The target is a CHRD domain-containing protein from Bacteroidota.

Target sequence: MKVGQGWKVMLMMAVVALSVMTMSCDDDDDNNATGKNYNITGSANGTQVVPAISGTGTGTMTGTYNPNTRVLNYTNSWAGLSGAPTGGGFYSGASGVNGATVGTPWAYNGSTTATGSSSGNMTLTESQEQQLLGGNMYYGYNTATNTNGEIRGQITTQVQ

Starting minibinder sequence: SEEEMLKLIKILKKMQRKQMRQLLRLYAEERQMVREIFAALAASGDPAAVQAMQQKVERLLQKIQQKPIKKLRKQHEKELKIMLALLQ

Modelled complex:
């Protein structure tokens, strides 16, 4: 006999219905808010590092983010570092704020130089998606001289 | 039934994700529009002055956008908390 749980289901349906009502207030008919890809770009330098690093290092990143799969694809290049990068990766944080690592750090086991490029992908969690799309994600590279980061670039997103 | 309640929680989470994505997409479009406006201004003005103003506007926009994002996240947490309490 399940009579005692019918009111709980009714209350749950009310919560869902209320949530739907708040969603429909902003109706510019984005009939596929979950389907459109994003372009991503990044431009790294020492002045974006916290605290700032003086130097000639630069970097660029381009890529795409697919919100249906939550897969971020990217191509990143660097030039003018003090030496070959020893590591790097993605981090969560607003511009000027140091934050936590996102995904698996990049490992450069002596396979590159102070100028180079690579590519990769990763699947984001929902929280990481919110950080990326909210403008709160950056990337950067470590070197032997600057073990906590030599260049850093904030990631910007563009709706396709 | 418990099965029905679990389905409703799944539906709520799907809707919450859609709501957050819609908000974040709108805000990404706003940031893009600001970048495009300032790119046009830099072509017809003093680039250094335009860049300084752009940095100020972008920082302000980021602050303005963070409040509704945080508010929506808190609303979603409250909704889910209610659903989980009813499940027990």
């Amino acid at each position: 006999m399940k009579v005692g749980q019918g009111w709980k289901v009714m209350l749950m349906m009310a919560v869902v219905a209320l949530s739907v009502m708040t969603m429909s207030c902003d109706d510019d008919d984005d009939n596929n808010a979950t389907g459109k890809n994003y372009n991503i770009t990044g431009s790294a330098n020492g002045t974006q590092v916290v605290p700032a690093i003086s130097g000639t290092g630069t970097g660029t990143m381009t890529g795409t983010y697919n919100p249906n799969t939550r897969v971020l694809n990217y191509t990143n290049s660097w030039a003018g570092l003090s030496g070959a990068p020893t590591g790097g990766g993605f981090y969560s944080g607003a511009s000027g704020v140091n934050g936590a690592t996102v995904g698996t750090p990049w490992a450069y086991n002596g396979s590159t130089t102070a100028t180079g490029s690579s590519s990769g992908n990763m699947t984001l969690t929902e929280s990481q998606e919110q950080q990326l799309l909210g403008g709160n994600m950056y990337y950067g590279y470590n070197t032997a001289t600057n073990t906590n980061g030599e260049i850093r670039g904030q990631i910007t997103t563009q709706v396709q | 039934s418990e099965e029905e309640m679990l389905k409703l929680i799944k539906i709520l989470k799907k809707m919450q994700r859609k709501q957050m994505r819609q908000l974040l997409r709108l805000y990404a479009e706003e940031r893009q529009m600001v970048r495009e406006i300032f790119a046009a201004l830099a072509a017809s003005g003093d680039p250094a002055a335009v860049q300084a103003m752009q940095q100020k506007v972008e920082r302000l926009l980021q602050k303005i956008q963070q409040k509704p994002i945080k508010k929506l996240r808190k609303q979603h947490e409250k909704e889910l908390k209610i659903m989980l309490a009813l499940l027990q």

All structures and binding effects here are computed rather than measured, and may be mistaken.

## Design 1: L24T

Q: What does L24T do to the binder's predicted affinity?

A: It lowers it. L24, in the binder's first helix, rests against Q130 and L133 on a target helix. With threonine, no reliable bound arrangement emerges, perhaps because the shorter, more polar side chain covers that surface poorly.

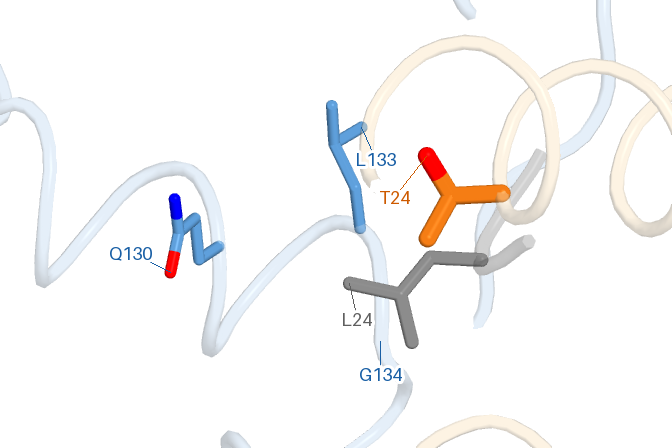
L24T beside target Q130, L133 and G134, with the old side chain gray, the new one orange and target residues blue. The close-ups each come from a single predicted structure, whose polar contacts are dashed; the text follows the consensus of the predictions, so the two can differ.

## Design 2: Q62I

Q: If Q62I were made, would predicted binding suffer?

A: No, it would improve greatly. Q62, in the binder's second helix, hydrogen-bonds to target N136, whereas isoleucine lies against target A94. Binder R25 gains contacts with target L133 and T157, while binder R17 loses a salt bridge to target E126. Both the nonpolar contact and this resettling may contribute. Q62I becomes the working design.

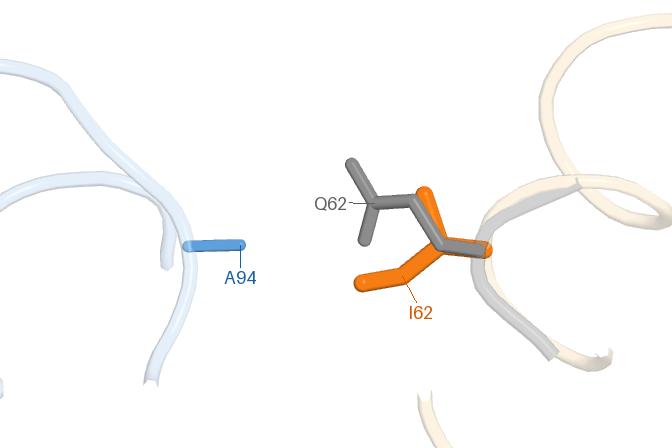
Q62I near target A94, with the old binder laid onto the new pose.

## Design 3: E58R

Q: Is E58R better, worse or a tie in predicted binding?

A: Much worse. E58, in the second helix, only grazes the target's loop residue S95. Arginine adds length and reverses the charge, and the binder's placement becomes uncertain. So light an original contact does not explain the loss.

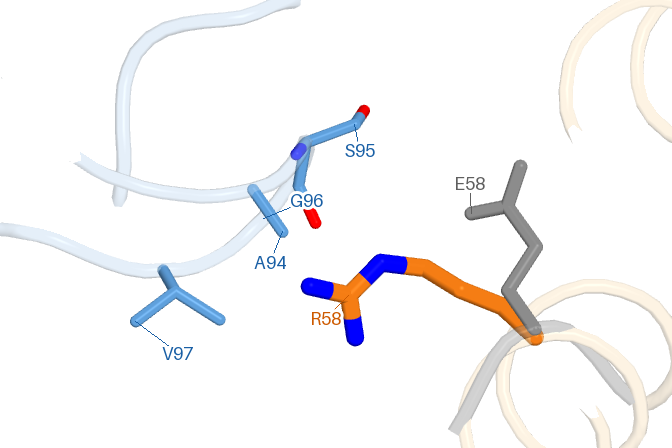
E58R laid onto the earlier pose, near target A94, S95, G96 and V97.

## Design 4: E4Q

Q: What is E4Q expected to do to affinity?

A: Nothing meaningful. E4, early in the first helix, brushes target M1 and V9, and glutamine still brushes V9. The charge seems dispensable here, and the working design stays unchanged.

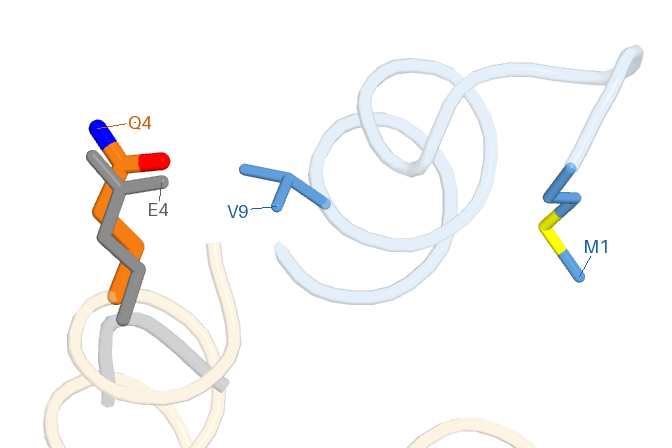
E4Q near target M1 and V9.

## Design 5: L24S

Q: Would modelled binding suffer with L24S?

A: Yes, severely. Leucine presses against target Q130, while serine only skims Q130, L133 and G134. Together with threonine, this suggests that small polar side chains leave the site underfilled.

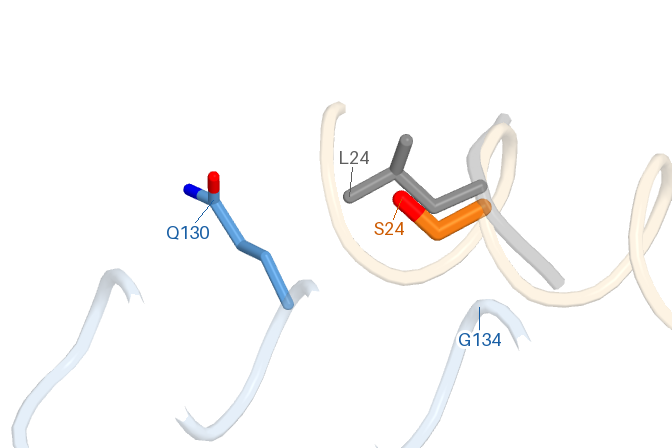
L24S beside target Q130 and G134.

## Design 6: L8V

Q: Which tag fits L8V's predicted binding: better, worse or tie?

A: Tie. L8, in the first helix, nestles against M12 and M13 of the target's N-terminal helix. Valine keeps both contacts, so a smaller nonpolar residue appears sufficient. The working design retains leucine.

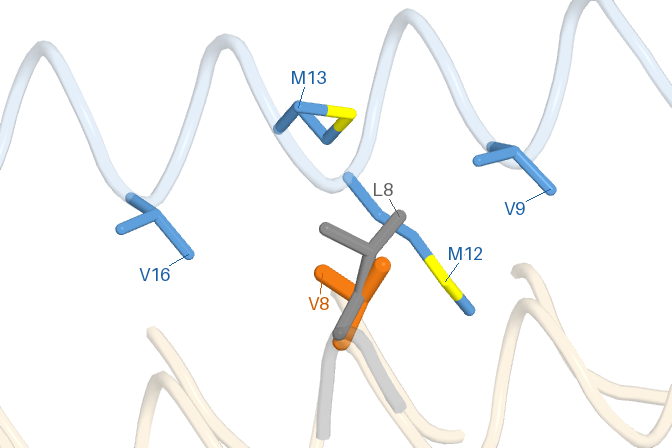
L8V among target V9, M12, M13 and V16.

## Design 7: A28Q

Q: How does A28Q change the computed affinity?

A: It lowers it sharply. A28, in the first helix, sits against target G134. With glutamine, the binder finds no dependable position, possibly because a long polar side chain cannot fit so near the target's backbone.

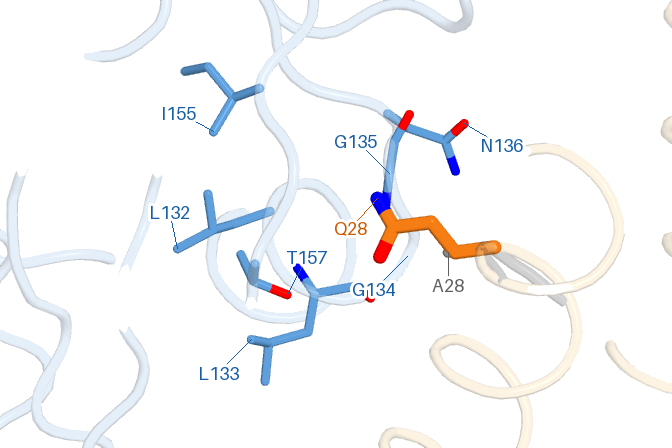
A28Q laid onto the earlier pose, near target L133, G134, G135 and T157.

## Design 8: R73Y

Q: If R73Y were made, would predicted binding suffer?

A: No, it would hold steady. R73, in the second helix, hydrogen-bonds to target Q130, and tyrosine does too, although binder M20 loses touch with Q130. The positive charge seems unnecessary. The working design keeps arginine.

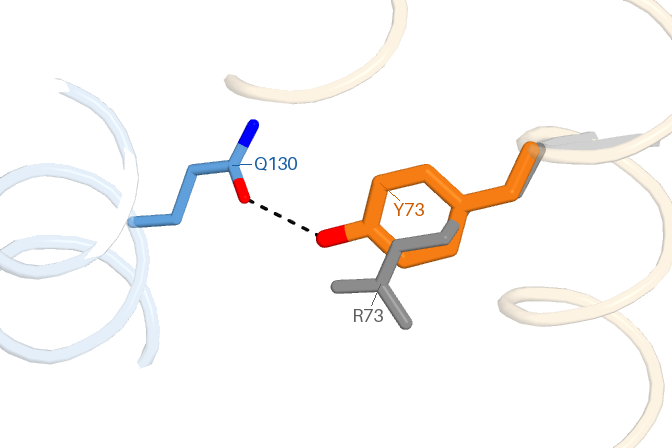
R73Y beside target Q130.

## Design 9: R31K

Q: Does R31K come out better, worse or tied in modelled binding?

A: Far worse. R31, in the first helix, hydrogen-bonds to target N136 and the backbone of G134. Lysine preserves the charge but gives no trustworthy complex. Arginine's broad tip, which can donate hydrogen bonds in several directions, probably matters.

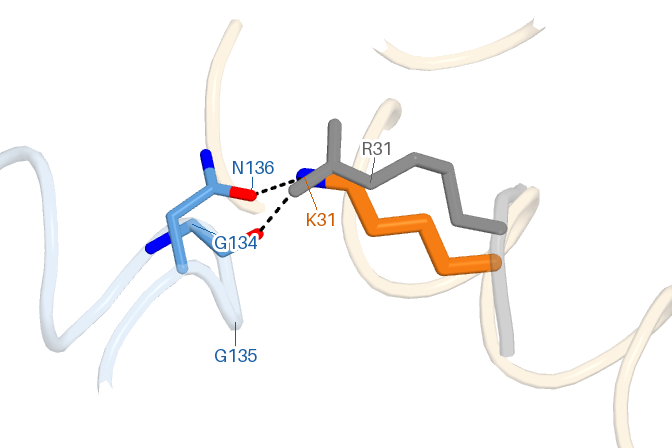
R31K near target G134, G135 and N136.

## Design 10: L24F and E79R

Q: What do L24F and E79R together do to predicted affinity?

A: They cut it heavily. L24 contacts target Q130, and E79, in the second helix, lies against target V15. After both replacements, the binding arrangement is uncertain. The bulky ring, the reversed charge or both could be responsible.

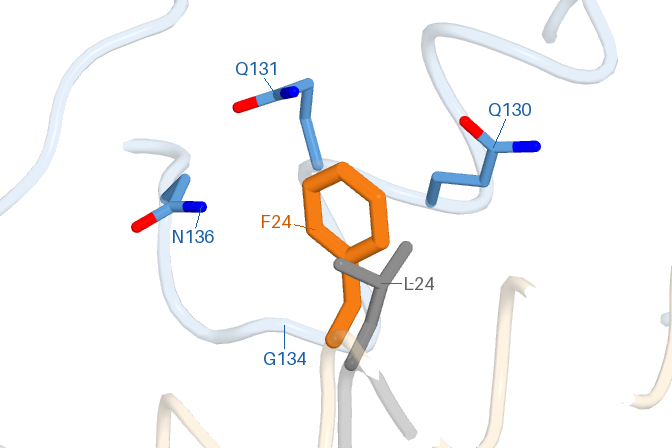
L24F near target Q130, Q131, G134 and N136.

## Design 11: R25K

Q: Would R25K be expected to hurt binding?

A: Yes, badly. R25, in the first helix, lies along target Y38 and L133 and hydrogen-bonds to T157. Lysine yields no convincing complex. Arginine's reach and flat end may allow packing and bonding at once, which charge alone cannot supply.

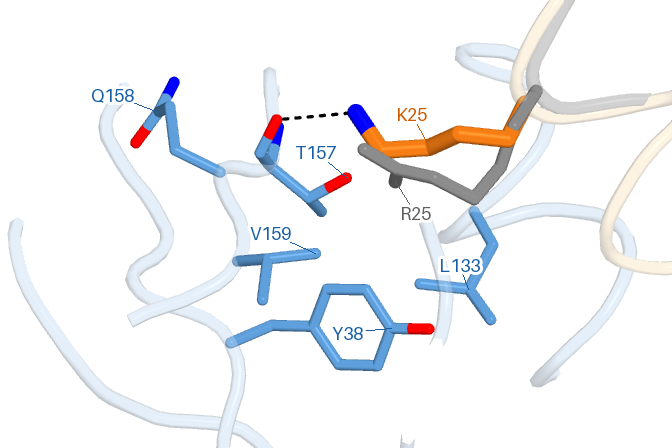
R25K among target Y38, L133, T157, Q158 and V159.

## Design 12: E58F

Q: Better, worse or tie: what is the prediction for E58F?

A: Much worse. Phenylalanine turns glutamate's glancing touch on target S95 into firm contact. Elsewhere, binder R25 trades packing against target L133 for backbone hydrogen bonds, and binder R73 loses its bond to target Q130. Both replacements at 58 add bulk and remove negative charge, and either feature might be the problem.

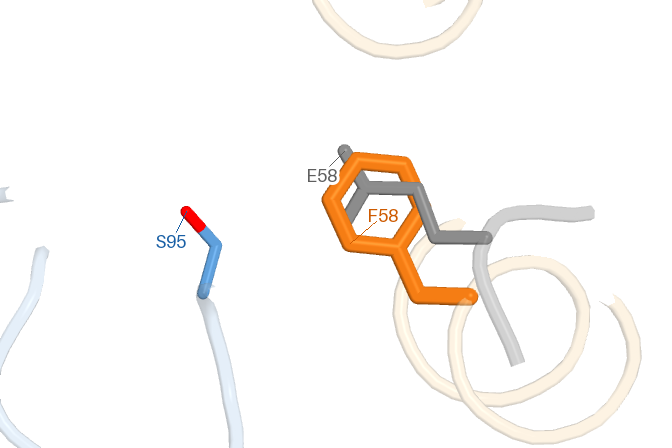
E58F beside target S95.

## Design 13: M15A

Q: What does M15A do to modelled affinity?

A: It raises it. M15, in the first helix, leans on target V16, V20 and M23, while alanine scarcely reaches V20. Binder R21 gains a hydrogen bond to target N68, and binder L24 regains target L133, though R21 and R25 lose some contacts. Removing bulk may let the helix settle more favorably. M15A joins the working design.

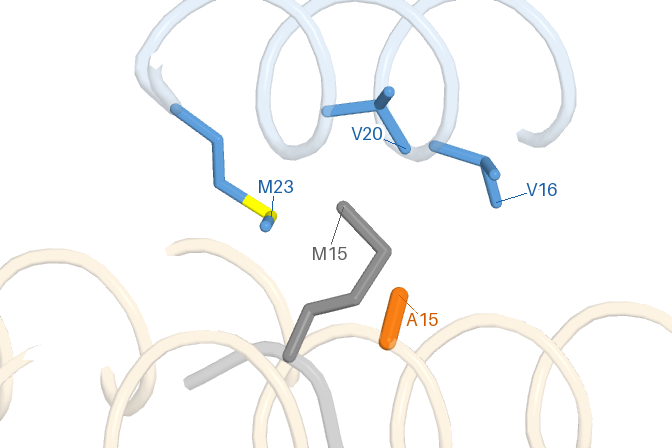
M15A near target V16, V20 and M23.

## Design 14: A28V and M33K

Q: If A28V and M33K were both made, would predicted binding suffer?

A: No, it would improve. In the current pose, A28 just grazes target Y38, L133, T157 and V159. Valine fits snugly against these and Q158, a largely strand-built patch. Position 33, also in the first helix, has no lasting target contact with either residue. Valine's fit is a plausible explanation, but the replacements are not tested separately. Both enter the working design.

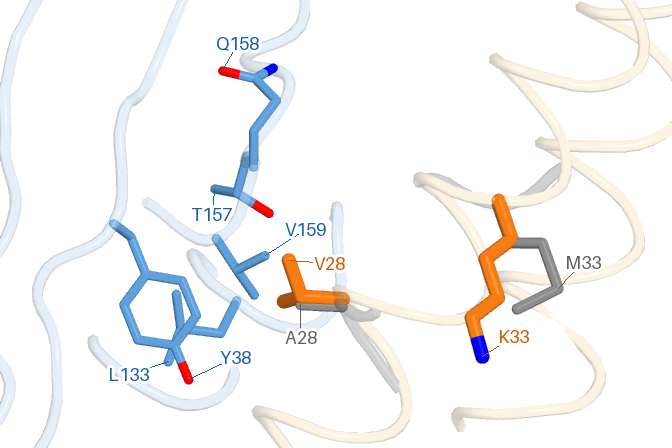
A28V and M33K, with target Y38, L133, T157, Q158 and V159.

## Design 15: V28F

Q: Is V28F predicted to be better, worse or a tie?

A: Far worse. Phenylalanine leaves valine's patch for target G134, G135 and T156, and binder R21 loses its bond to target N68. Like glutamine earlier, it is probably too large for this site.

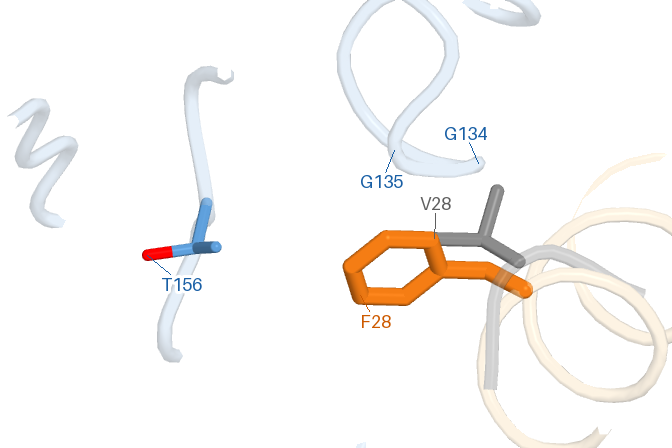
V28F near target G134, G135 and T156, with the old binder laid onto the new pose.

## Design 16: E2H

Q: What does E2H do to expected affinity?

A: Nothing meaningful. E2, at the start of the first helix, makes a backbone hydrogen bond with target Q5. Histidine has no persistent target contact, so that bond seems to contribute little. The working design keeps glutamate.

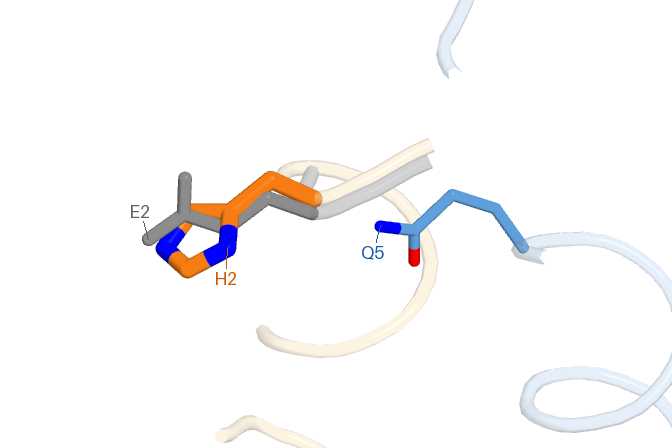
E2H near target Q5.

## What the target wants

The best design is design 14, which carries Q62I, M15A, A28V and M33K and is predicted to bind far better than the starting binder.

Final sequence: SEEEMLKLIKILKKAQRKQMRQLLRLYVEERQKVREIFAALAASGDPAAVQAMQQKVERLLIKIQQKPIKKLRKQHEKELKIMLALLQ

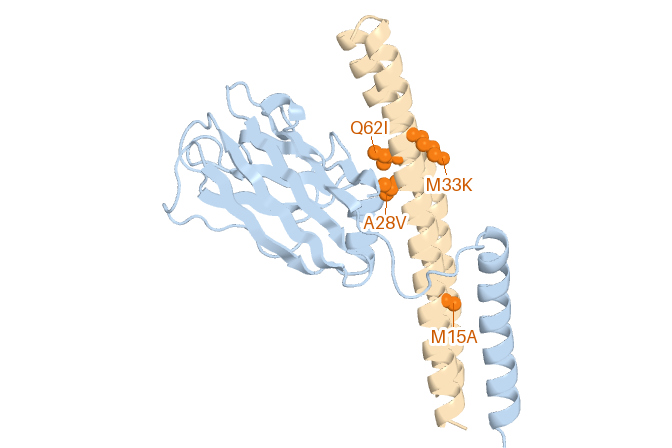
The final complex, with the target pale blue, the binder pale orange and side chains that differ from the start as orange spheres.

The predictions favor an interface centered on binder positions 24 to 31. Leucine suits 24, against target E129, Q130 and L133. A compact nonpolar residue such as valine suits 28, among target Y38, L133 and T157 to V159. Arginine is preferred at 25, against target Y38 and V159, and at 31, where it hydrogen-bonds to target L133 and T157. Isoleucine is favored at 62, finally resting on target G135, as are alanine at 15 and glutamate at 58.

Binder M5, L8, L12, M83 and L86 provide nonpolar cover for the target's N-terminal helix, though only position 8 is tested. Positions 2, 4, 8 and 73 each tolerate the replacement tried.

The predictions argue against small polar residues at 24, large side chains at 28, lysine at 25 or 31, and arginine or phenylalanine at 58.